# A minibinder on the strand edge of a WD40 repeat protein

The target comes from a WD40 repeat domain-containing protein of an unclassified Endozoicomonas: MLIASQDGSVKIYGQTSKGSWEKKVTIYHKCGIQSATFSPDDRHVVTASLDGTSKIIGQRTDGSWLEKGSISHDDAVFSATFSADGSHVVTASKYGTVKITELQSSDSLFAVTE

The starting design is a 76-residue minibinder: QKLRQRIYTFPFRGEELKKKDNKPSLKVDPKKGRLYVYLLVNGKPVIRFSLDGSKVESKALAPGFEVVPPPSESVQ

Modelled complex:
């Protein structure tokens, strides 16, 4: 479950074994959110923001979520979505570009560490 | 550690998109070995973008929309 706000926040919720919802992470943009969408396997989220960026958030093997990268446009992003197989992200700005971004394969080595 | 990714950028023009009441949206239509992306305005397809491996194409589908410089590839 995703909640996107005019304050620029995106909240990601996961369902517990009893069917209730637990907040997993809040991701922030500088301006309001036009869309936020799960990947087909529910392991990634892509956002579209009026701040001109889309963020890609991925789930680690331990179930936690982290921002993995971003896609920049010259203008507000009005849409961000995954391809049906989850291999690509498609983002668009109102005044000029569509970007198709190829993701690395969905292997477990995508975890980010410090 | 950053996500490594290839980005294909498809510029376009359409003065109709500057109107407040025109609502843009995207439709992504995968085919085997190929990805079609449609820009829709008020539910009507106006431009098609395609990616076939590393080969890219843009095609205007409606009057008043243009594909402008050839699509480009970059890595971030």
């Amino acid at each position: 479950m995703l909640i996107a706000s005019q304050d620029g926040s995106v909240k990601i919720y996961g369902q517990t074994s009893k069917g209730s919802w637990e907040k997993k992470v809040t991701i922030y943009h500088k301006c309001g959110i036009q869309s936020a969408t799960f990947s087909p396997d529910d392991r990634h989220v892509v956002t579209a923001s009026l701040d001109g960026t889309s963020k890609i958030i991925g789930q680690r093997t331990d179930g936690s979520w982290l921002e993995k990268g971003s896609i920049s446009h010259d203008d507000a992003v009005f849409s961000a979505t995954f391809s049906a197989d989850g291999s690509h992200v498609v983002t668009a700005s109102k005044y000029g570009t569509v970007k198709i971004t190829e993701l690395q394969s969905s292997d477990s080595l995508f975890a980010v560490t410090e | 550690q950053k996500l490594r990714q290839r980005i294909y950028t498809f510029p376009f023009r359409g003065e109709e998109l500057k109107k407040k009441d025109n609502k843009p949206s995207l439709k992504v239509d995968p085919k085997k070995g190929r990805l079609y992306v449609y820009l829709l305005v008020n539910g009507k397809p106006v431009i098609r973008f395609s990616l076939d491996g590393s080969k890219v194409e843009s095609k205007a589908l409606a009057p008043g929309f243009e594909v402008v410089p050839p699509p480009s590839e970059s890595v971030q």

The site is a β-sheet edge and the adjoining face. The binder's first strand pairs, backbone to backbone, with the target from Gly96 to Glu102, while its next three strands cover a largely nonpolar surface that includes target Phe78, Val90, Ala92, Val98 and Ile100. All structures and binding effects described here are computed predictions, with no measurement behind them. Each mutant is made from and compared with the working design, the best found up to that point.

## The paired strand, its loops and the sheet face

Judged against the starting design, the L3V/L26N mutant's predicted hold on the target is much looser. Binder Leu3 ordinarily rests against target Ile56, Lys68 and Leu103, and binder Leu26 against target Ser79, Val90 and Ala92, but the mutant cannot be placed reliably. Burying a polar amide at position 26 is a plausible cost, although the shorter side chain at position 3 may contribute.

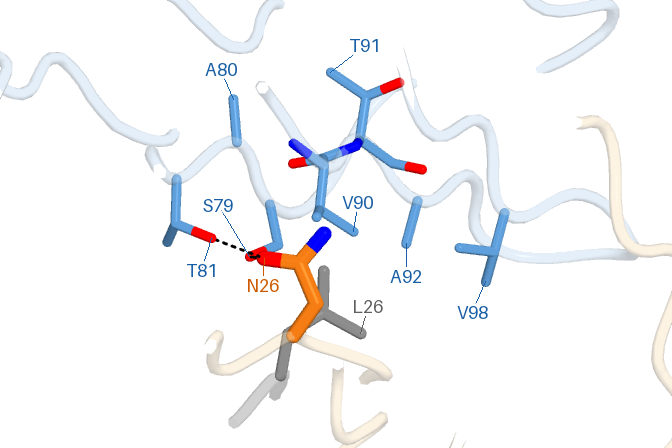
L26N near target Ser79, Val90 and Ala92, with the old side chain gray, the new one orange and target residues blue. Here and below, any dashes link polar atoms that lie close in one sampled model; the text goes by what most predictions agree on, which may be fewer bonds.

K2R yields a binder predicted to grip the target about as firmly as the working design. Binder Lys2, in the N-terminal loop, only grazes target Lys68, and arginine keeps the charge without finding a lasting partner. The change is not kept.

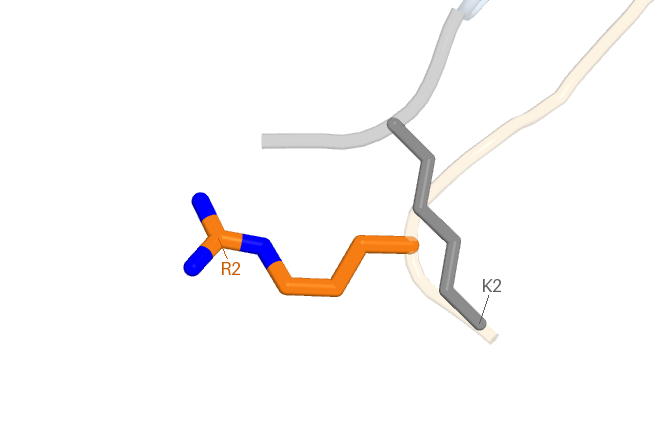
K2R, with the old binder laid onto the new pose and no target residue close enough to draw.

The model suggests that F12V leaves affinity roughly where it was. Binder Phe12, on the first strand, lies over target Gly96, Thr97 and Val98 and makes a backbone hydrogen bond to Gly96. Valine retains only the packing against Gly96, but binder Leu17 settles onto target Tyr95 and Gly96, which may compensate. The working design keeps phenylalanine.

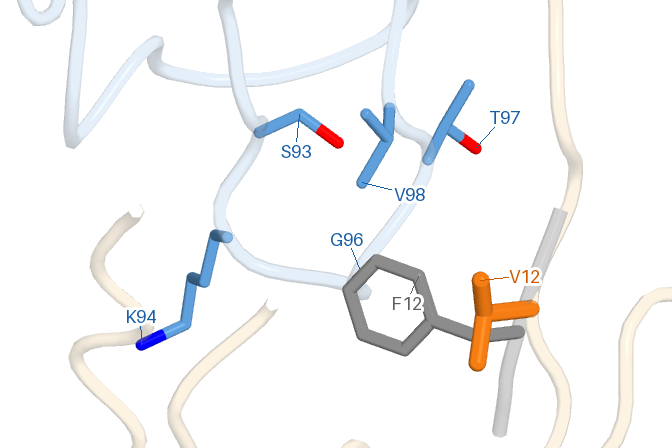
F12V beside target Gly96, Thr97 and Val98.

Predicted binding under F12D is severely impaired. The phenylalanine's contacts give way to no dependable bound arrangement. Since the small valine is tolerated, the likelier problem is charge: a carboxylate is costly to withdraw from water without a partner.

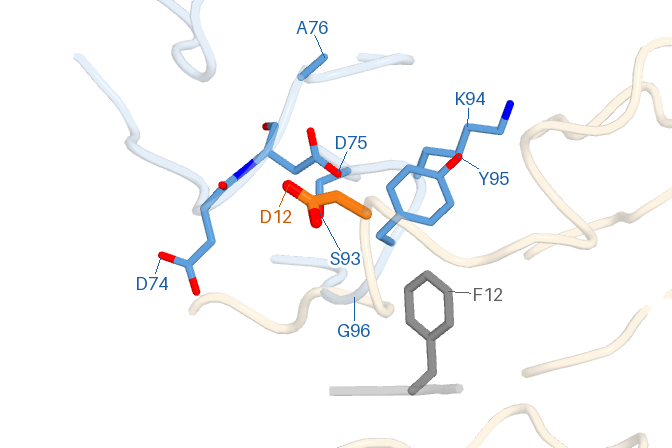
F12D laid onto the earlier design's pose, near target Asp74, Asp75, Lys94 and Gly96.

In the L17E mutant, modelled recognition of the target is far poorer than in the working design. Binder Leu17 sits in a loop and merely brushes target Lys94 and Tyr95, yet with glutamate there the binder's placement becomes uncertain. Such light contacts do not explain so large a loss.

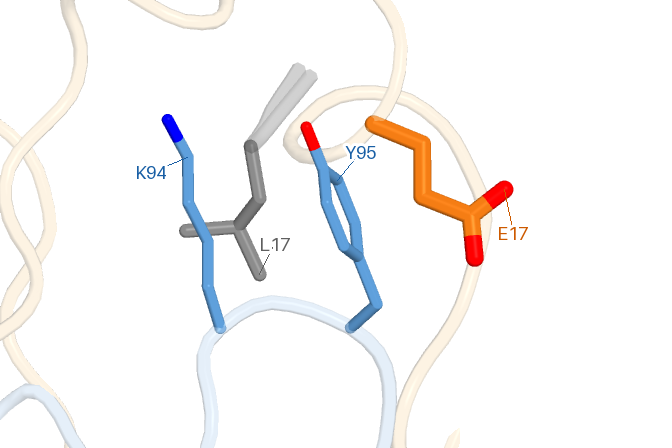
L17E laid onto the earlier design's pose, beside target Lys94 and Tyr95.

Against the working design, L26Y/V37Y confers greatly diminished binding in the model. Binder Leu26 and Val37, on the second and third strands, both meet target Val90, and Val37 also reaches target Ile100. No convincing complex emerges with the tyrosines, probably because this closely packed layer cannot accommodate both bulky, hydroxyl-bearing rings.

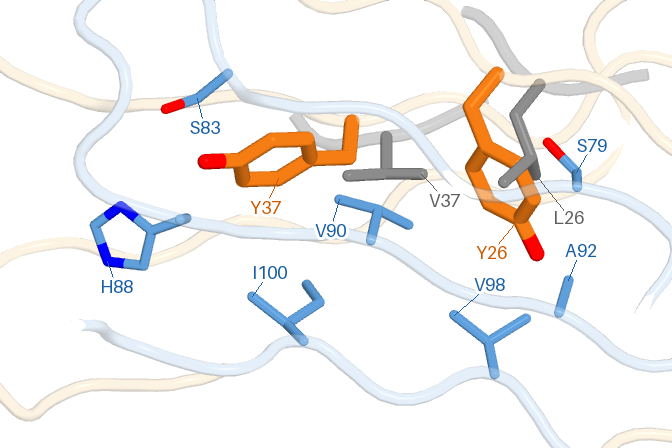
L26Y/V37Y over target Ser79, Val90, Ala92 and Ile100.

The F10Y mutant's computed hold is neither appreciably firmer nor looser than that of the working design. Like binder Phe10, the tyrosine pairs through its backbone with target Val98 and lays its ring on Val98 and Ile100. The hydroxyl adds no evident interaction, and the starting sequence remains the working design.

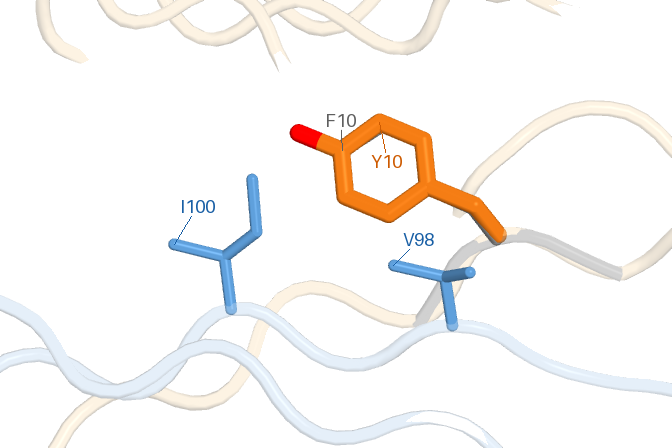
F10Y against target Val98 and Ile100.

Q5M yields a binder expected to grip the target more firmly. On the first strand, binder Gln5 touches only target Thr101, whereas methionine also reaches target Gly69 and Leu103. Next to it, binder Arg4 gains a backbone hydrogen bond with target Gln104. A flexible, nonpolar side chain appears to fill this spot better and may help extend the strand pairing. Q5M enters the working design.

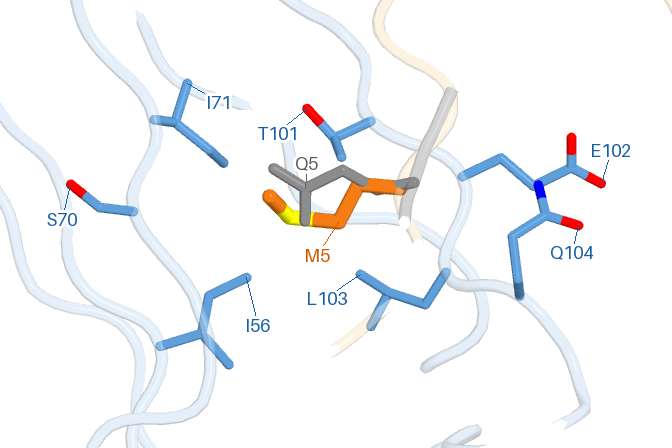
Q5M among target Ile56, Ile71, Thr101 and Leu103.

## Along the strand edge and its flanks

The model suggests that F12Q/N22G leaves affinity far lower than before. In the working design, binder Phe12 contacts target Lys94 and Gly96 through Val98, while binder Asn22 skims Lys94 from a loop. The mutant has no well-defined position on the target. A polar residue at position 12 recalls F12D, but glycine could also slacken the loop.

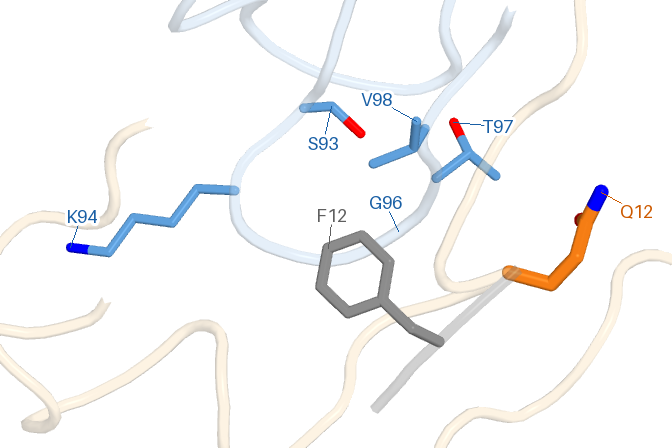
F12Q laid onto the earlier design's pose, near target Lys94, Gly96 and Val98.

Binding under Y8H is predicted to be impaired. Both residues make the same backbone hydrogen bond from the first strand to target Ile100. Farther away, binder Leu17 loses its hydrogen bond to target Tyr95 as binder Lys18 comes against that residue. The local contacts offer no clear cause, though tyrosine generally favors a strand more than histidine does.

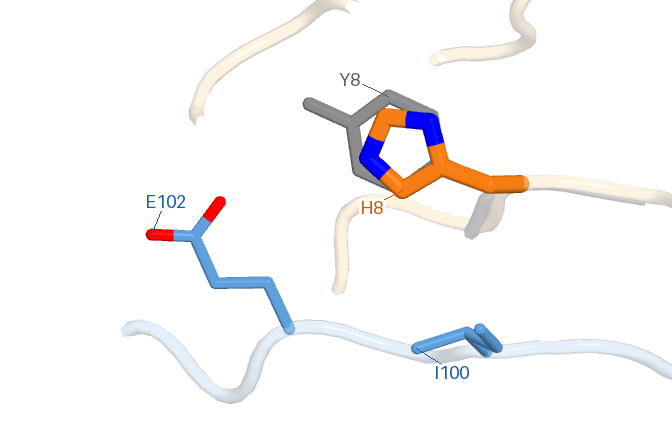
Y8H beside target Ile100 and Glu102.

In the R4N/L17E mutant, computed recognition is poorer than in the working design. Asparagine preserves binder Arg4's backbone bond and packing with target Gln104. Glutamate, however, gives up the hydrogen bonds and packing that binder Leu17 now makes with target Lys94 and Tyr95. Together with the result for L17E alone, this points to the loop change as the likelier cause.

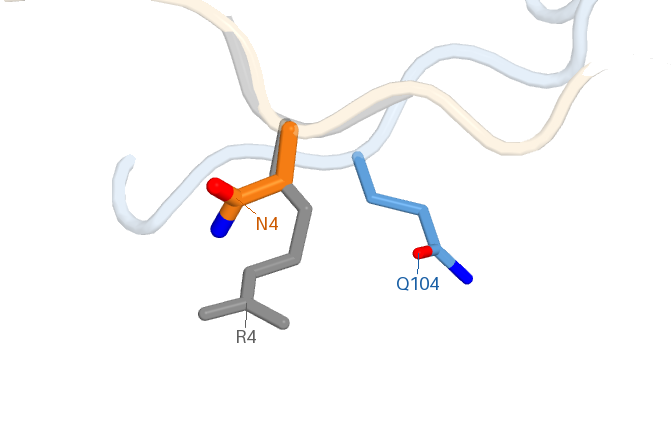
R4N next to target Gln104.

R4S/V28K confers sharply diminished predicted binding relative to the working design. Binder Arg4 normally pairs with target Gln104, and binder Val28, on the second strand, leans on target Val90. The mutant gives no trustworthy complex. Forcing a charged lysine onto the nonpolar face seems the greater liability, although neither change is tested alone.

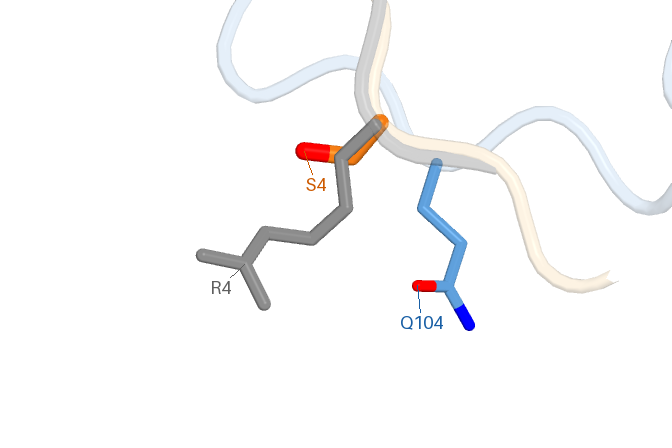
R4S next to target Gln104.

Judged against the working design, the R6N/F12T mutant's modelled hold is much looser. Asparagine keeps binder Arg6's backbone pairing with target Glu102 and adds a hydrogen bond to it. At binder position 12, threonine bonds to the backbone of target Gly96 but loses the backbone-to-backbone pairing and the contacts with target Lys94, Thr97 and Val98. Threonine resembles the tolerated valine in shape, so its polarity may matter, as may the removal of a positive charge near Glu102.

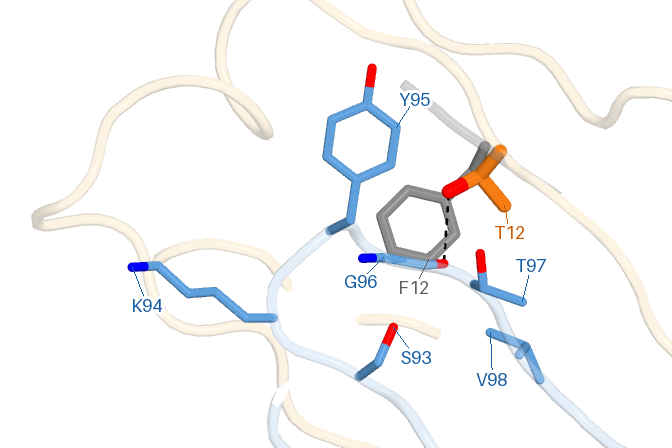
F12T near target Lys94, Gly96, Thr97 and Val98.

## The sheet face, its rim and the binder's termini

P24L/P30Q yields a binder predicted to grip more firmly than the working design. Both changes lie on the second strand. Leucine keeps binder Pro24's contacts with target Phe78 and Lys94. Binder Pro30 scarcely reaches target Ala84, whereas glutamine lies against target Asp85 and hydrogen-bonds to its side chain and backbone. These bonds could explain the gain, but removing prolines may also regularize the strand. Both changes are carried forward.

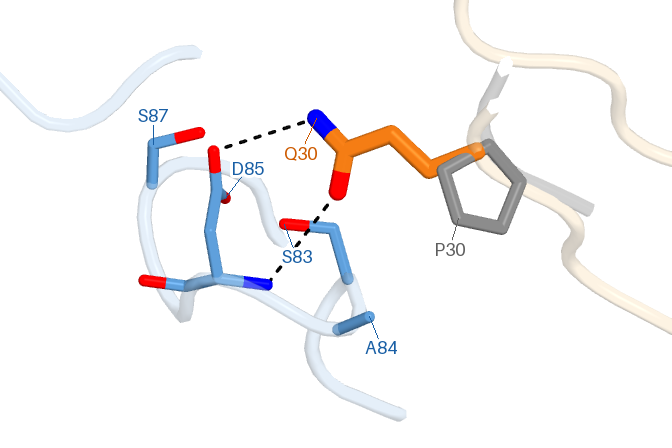
P30Q beside target Ser83, Ala84, Asp85 and Ser87.

The model suggests that F10Y/L51F leaves affinity much lower than before. On the binder's fourth strand, phenylalanine meets target Ile100 just as Leu51 does. However, binder Tyr10 lacks Phe10's packing against target Val98, and binder Val37 parts from Ile100. Since F10Y alone is neutral in the starting design, crowding by the extra ring, perhaps together with the tyrosine, is a reasonable inference.

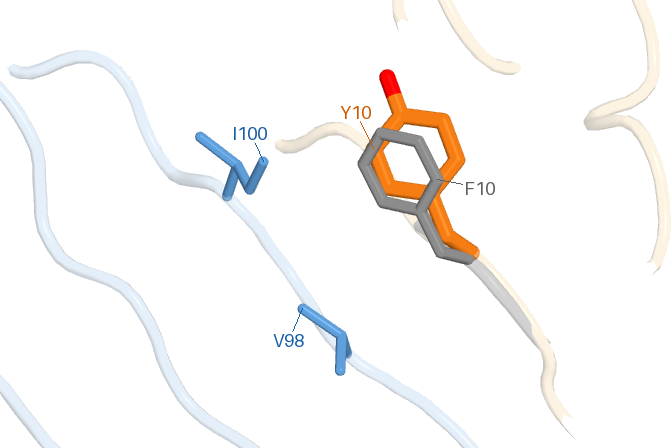
F10Y with target Val98 and Ile100.

Computed binding under L3Y/L24M is essentially preserved. Tyrosine keeps binder Leu3's backbone bond and packing with target Lys68, trades target Ile56 for His44 and Leu103, and hydrogen-bonds to that histidine. Methionine, like binder Leu24, touches target Phe78 and Lys94. Even with a new salt bridge from binder Lys2 to target Glu67 there is no net benefit, and neither change is kept.

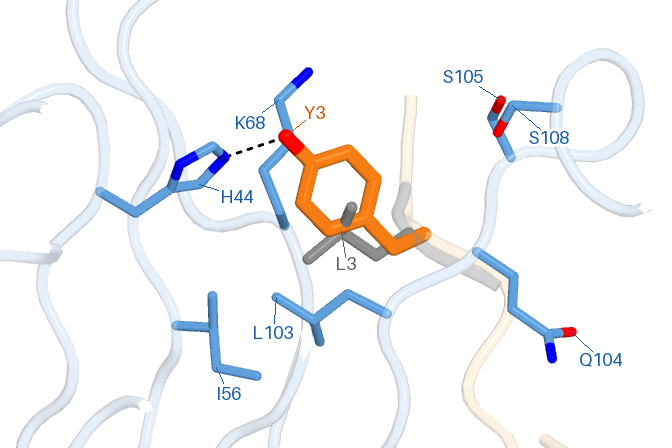
L3Y among target His44, Ile56, Lys68 and Leu103.

In the K2R/F12V mutant, predicted recognition is improved over the working design. Arginine exchanges binder Lys2's packing against target Lys68 for glancing contacts along target Glu67 to Ser70, and valine again keeps only target Gly96 of Phe12's partners. Binder Leu17 and Leu26 gain contact with target Tyr95 and Val90, respectively, while some other packing is lost. Each change alone is neutral in the starting design, so the benefit may depend on their combination or on the changes adopted since; the contacts do not settle which. Both join the working design.

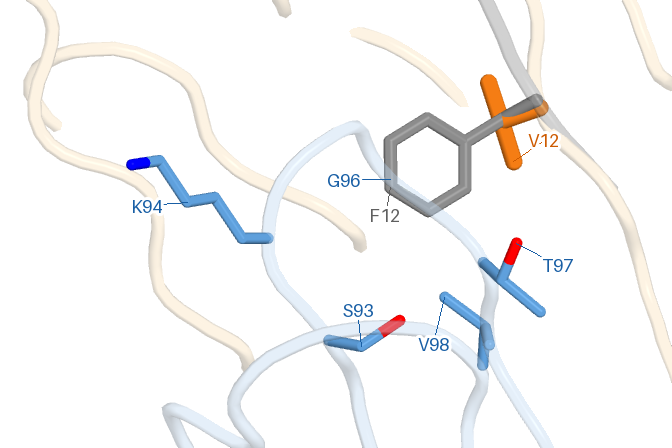
F12V near target Lys94, Gly96 and Val98.

Judged against this working design, I7F/L26A confers greatly diminished modelled binding. Replacing binder Ile7 on the first strand keeps the contact with target Thr101 but swaps target Lys99 for Ile71. Alanine forfeits binder Leu26's packing against target Ser79, Val90 and Ala92, making only a backbone hydrogen bond to Ser79. An underfilled interface is a likely cost, though the new ring may share the responsibility.

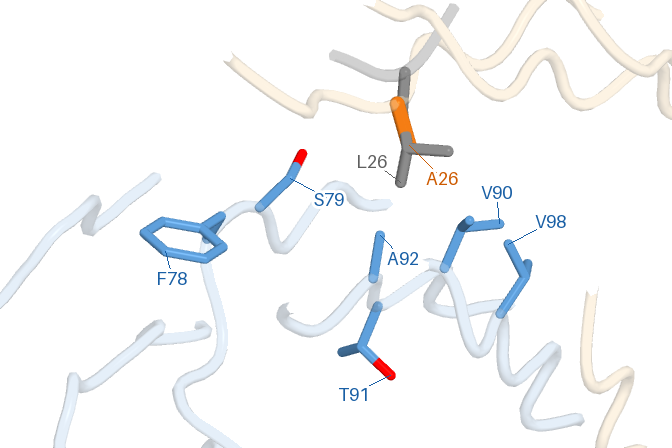
L26A over target Phe78, Ser79, Val90 and Ala92.

The S74T mutant's predicted hold is about the same as the working design's. Near the binder's C-terminus, neither serine nor threonine engages the target consistently, so the added methyl group presumably has little to act on. Serine is retained.

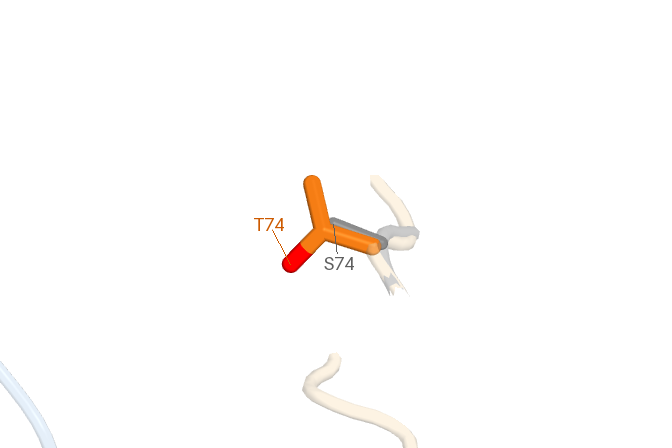
S74T, with no target residue close enough to draw.

## The assembled interface

The best design overall carries K2R/Q5M/F12V/P24L/P30Q. Its interface is modelled with confidence, and it is predicted to bind far better than the starting design.

Its sequence is: QRLRMRIYTFPVRGEELKKKDNKLSLKVDQKKGRLYVYLLVNGKPVIRFSLDGSKVESKALAPGFEVVPPPSESVQ

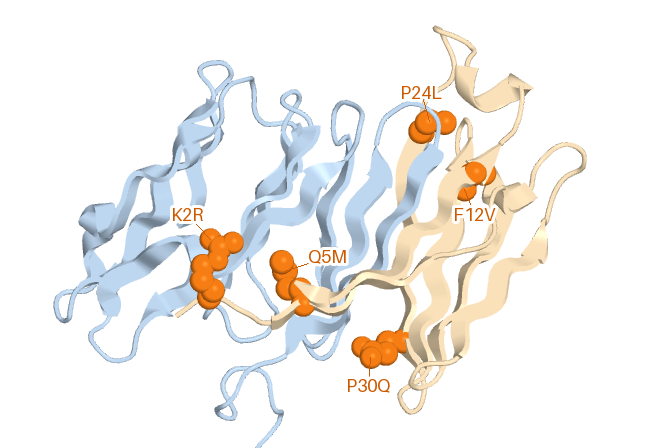
The final complex, with the target pale blue, the binder pale orange and the side chains that differ from the start as orange spheres.

The predictions favor a binder that extends the target's sheet, with the backbones of binder Arg4, Arg6, Tyr8 and Phe10 bonded to target Gln104, Glu102, Ile100 and Val98. Along this binder strand they prefer methionine to glutamine at position 5 and tyrosine to histidine at position 8. Position 10 accepts either phenylalanine or, as a lone change, tyrosine. Position 12 fares well with nonpolar valine or phenylalanine, and loop position 17 favors leucine over glutamate beside target Tyr95.

Over the face around target Val90, the predictions favor medium-sized aliphatic side chains, namely binder Leu26, Val28 and Val37. At the rim, binder Leu24 on target Phe78 and binder Gln30 bonded to target Asp85 are together preferred to prolines.

The changes to avoid are acidic residues at binder positions 12 and 17 and, on the less direct evidence of paired changes, polar residues at 12 and 26, lysine at 28, alanine at 26 and aromatic rings at 26, 37 or 51. In these models, an added hydrogen bond or salt bridge does not guarantee a gain, and a closely fitted nonpolar layer beside the paired strand appears to matter more.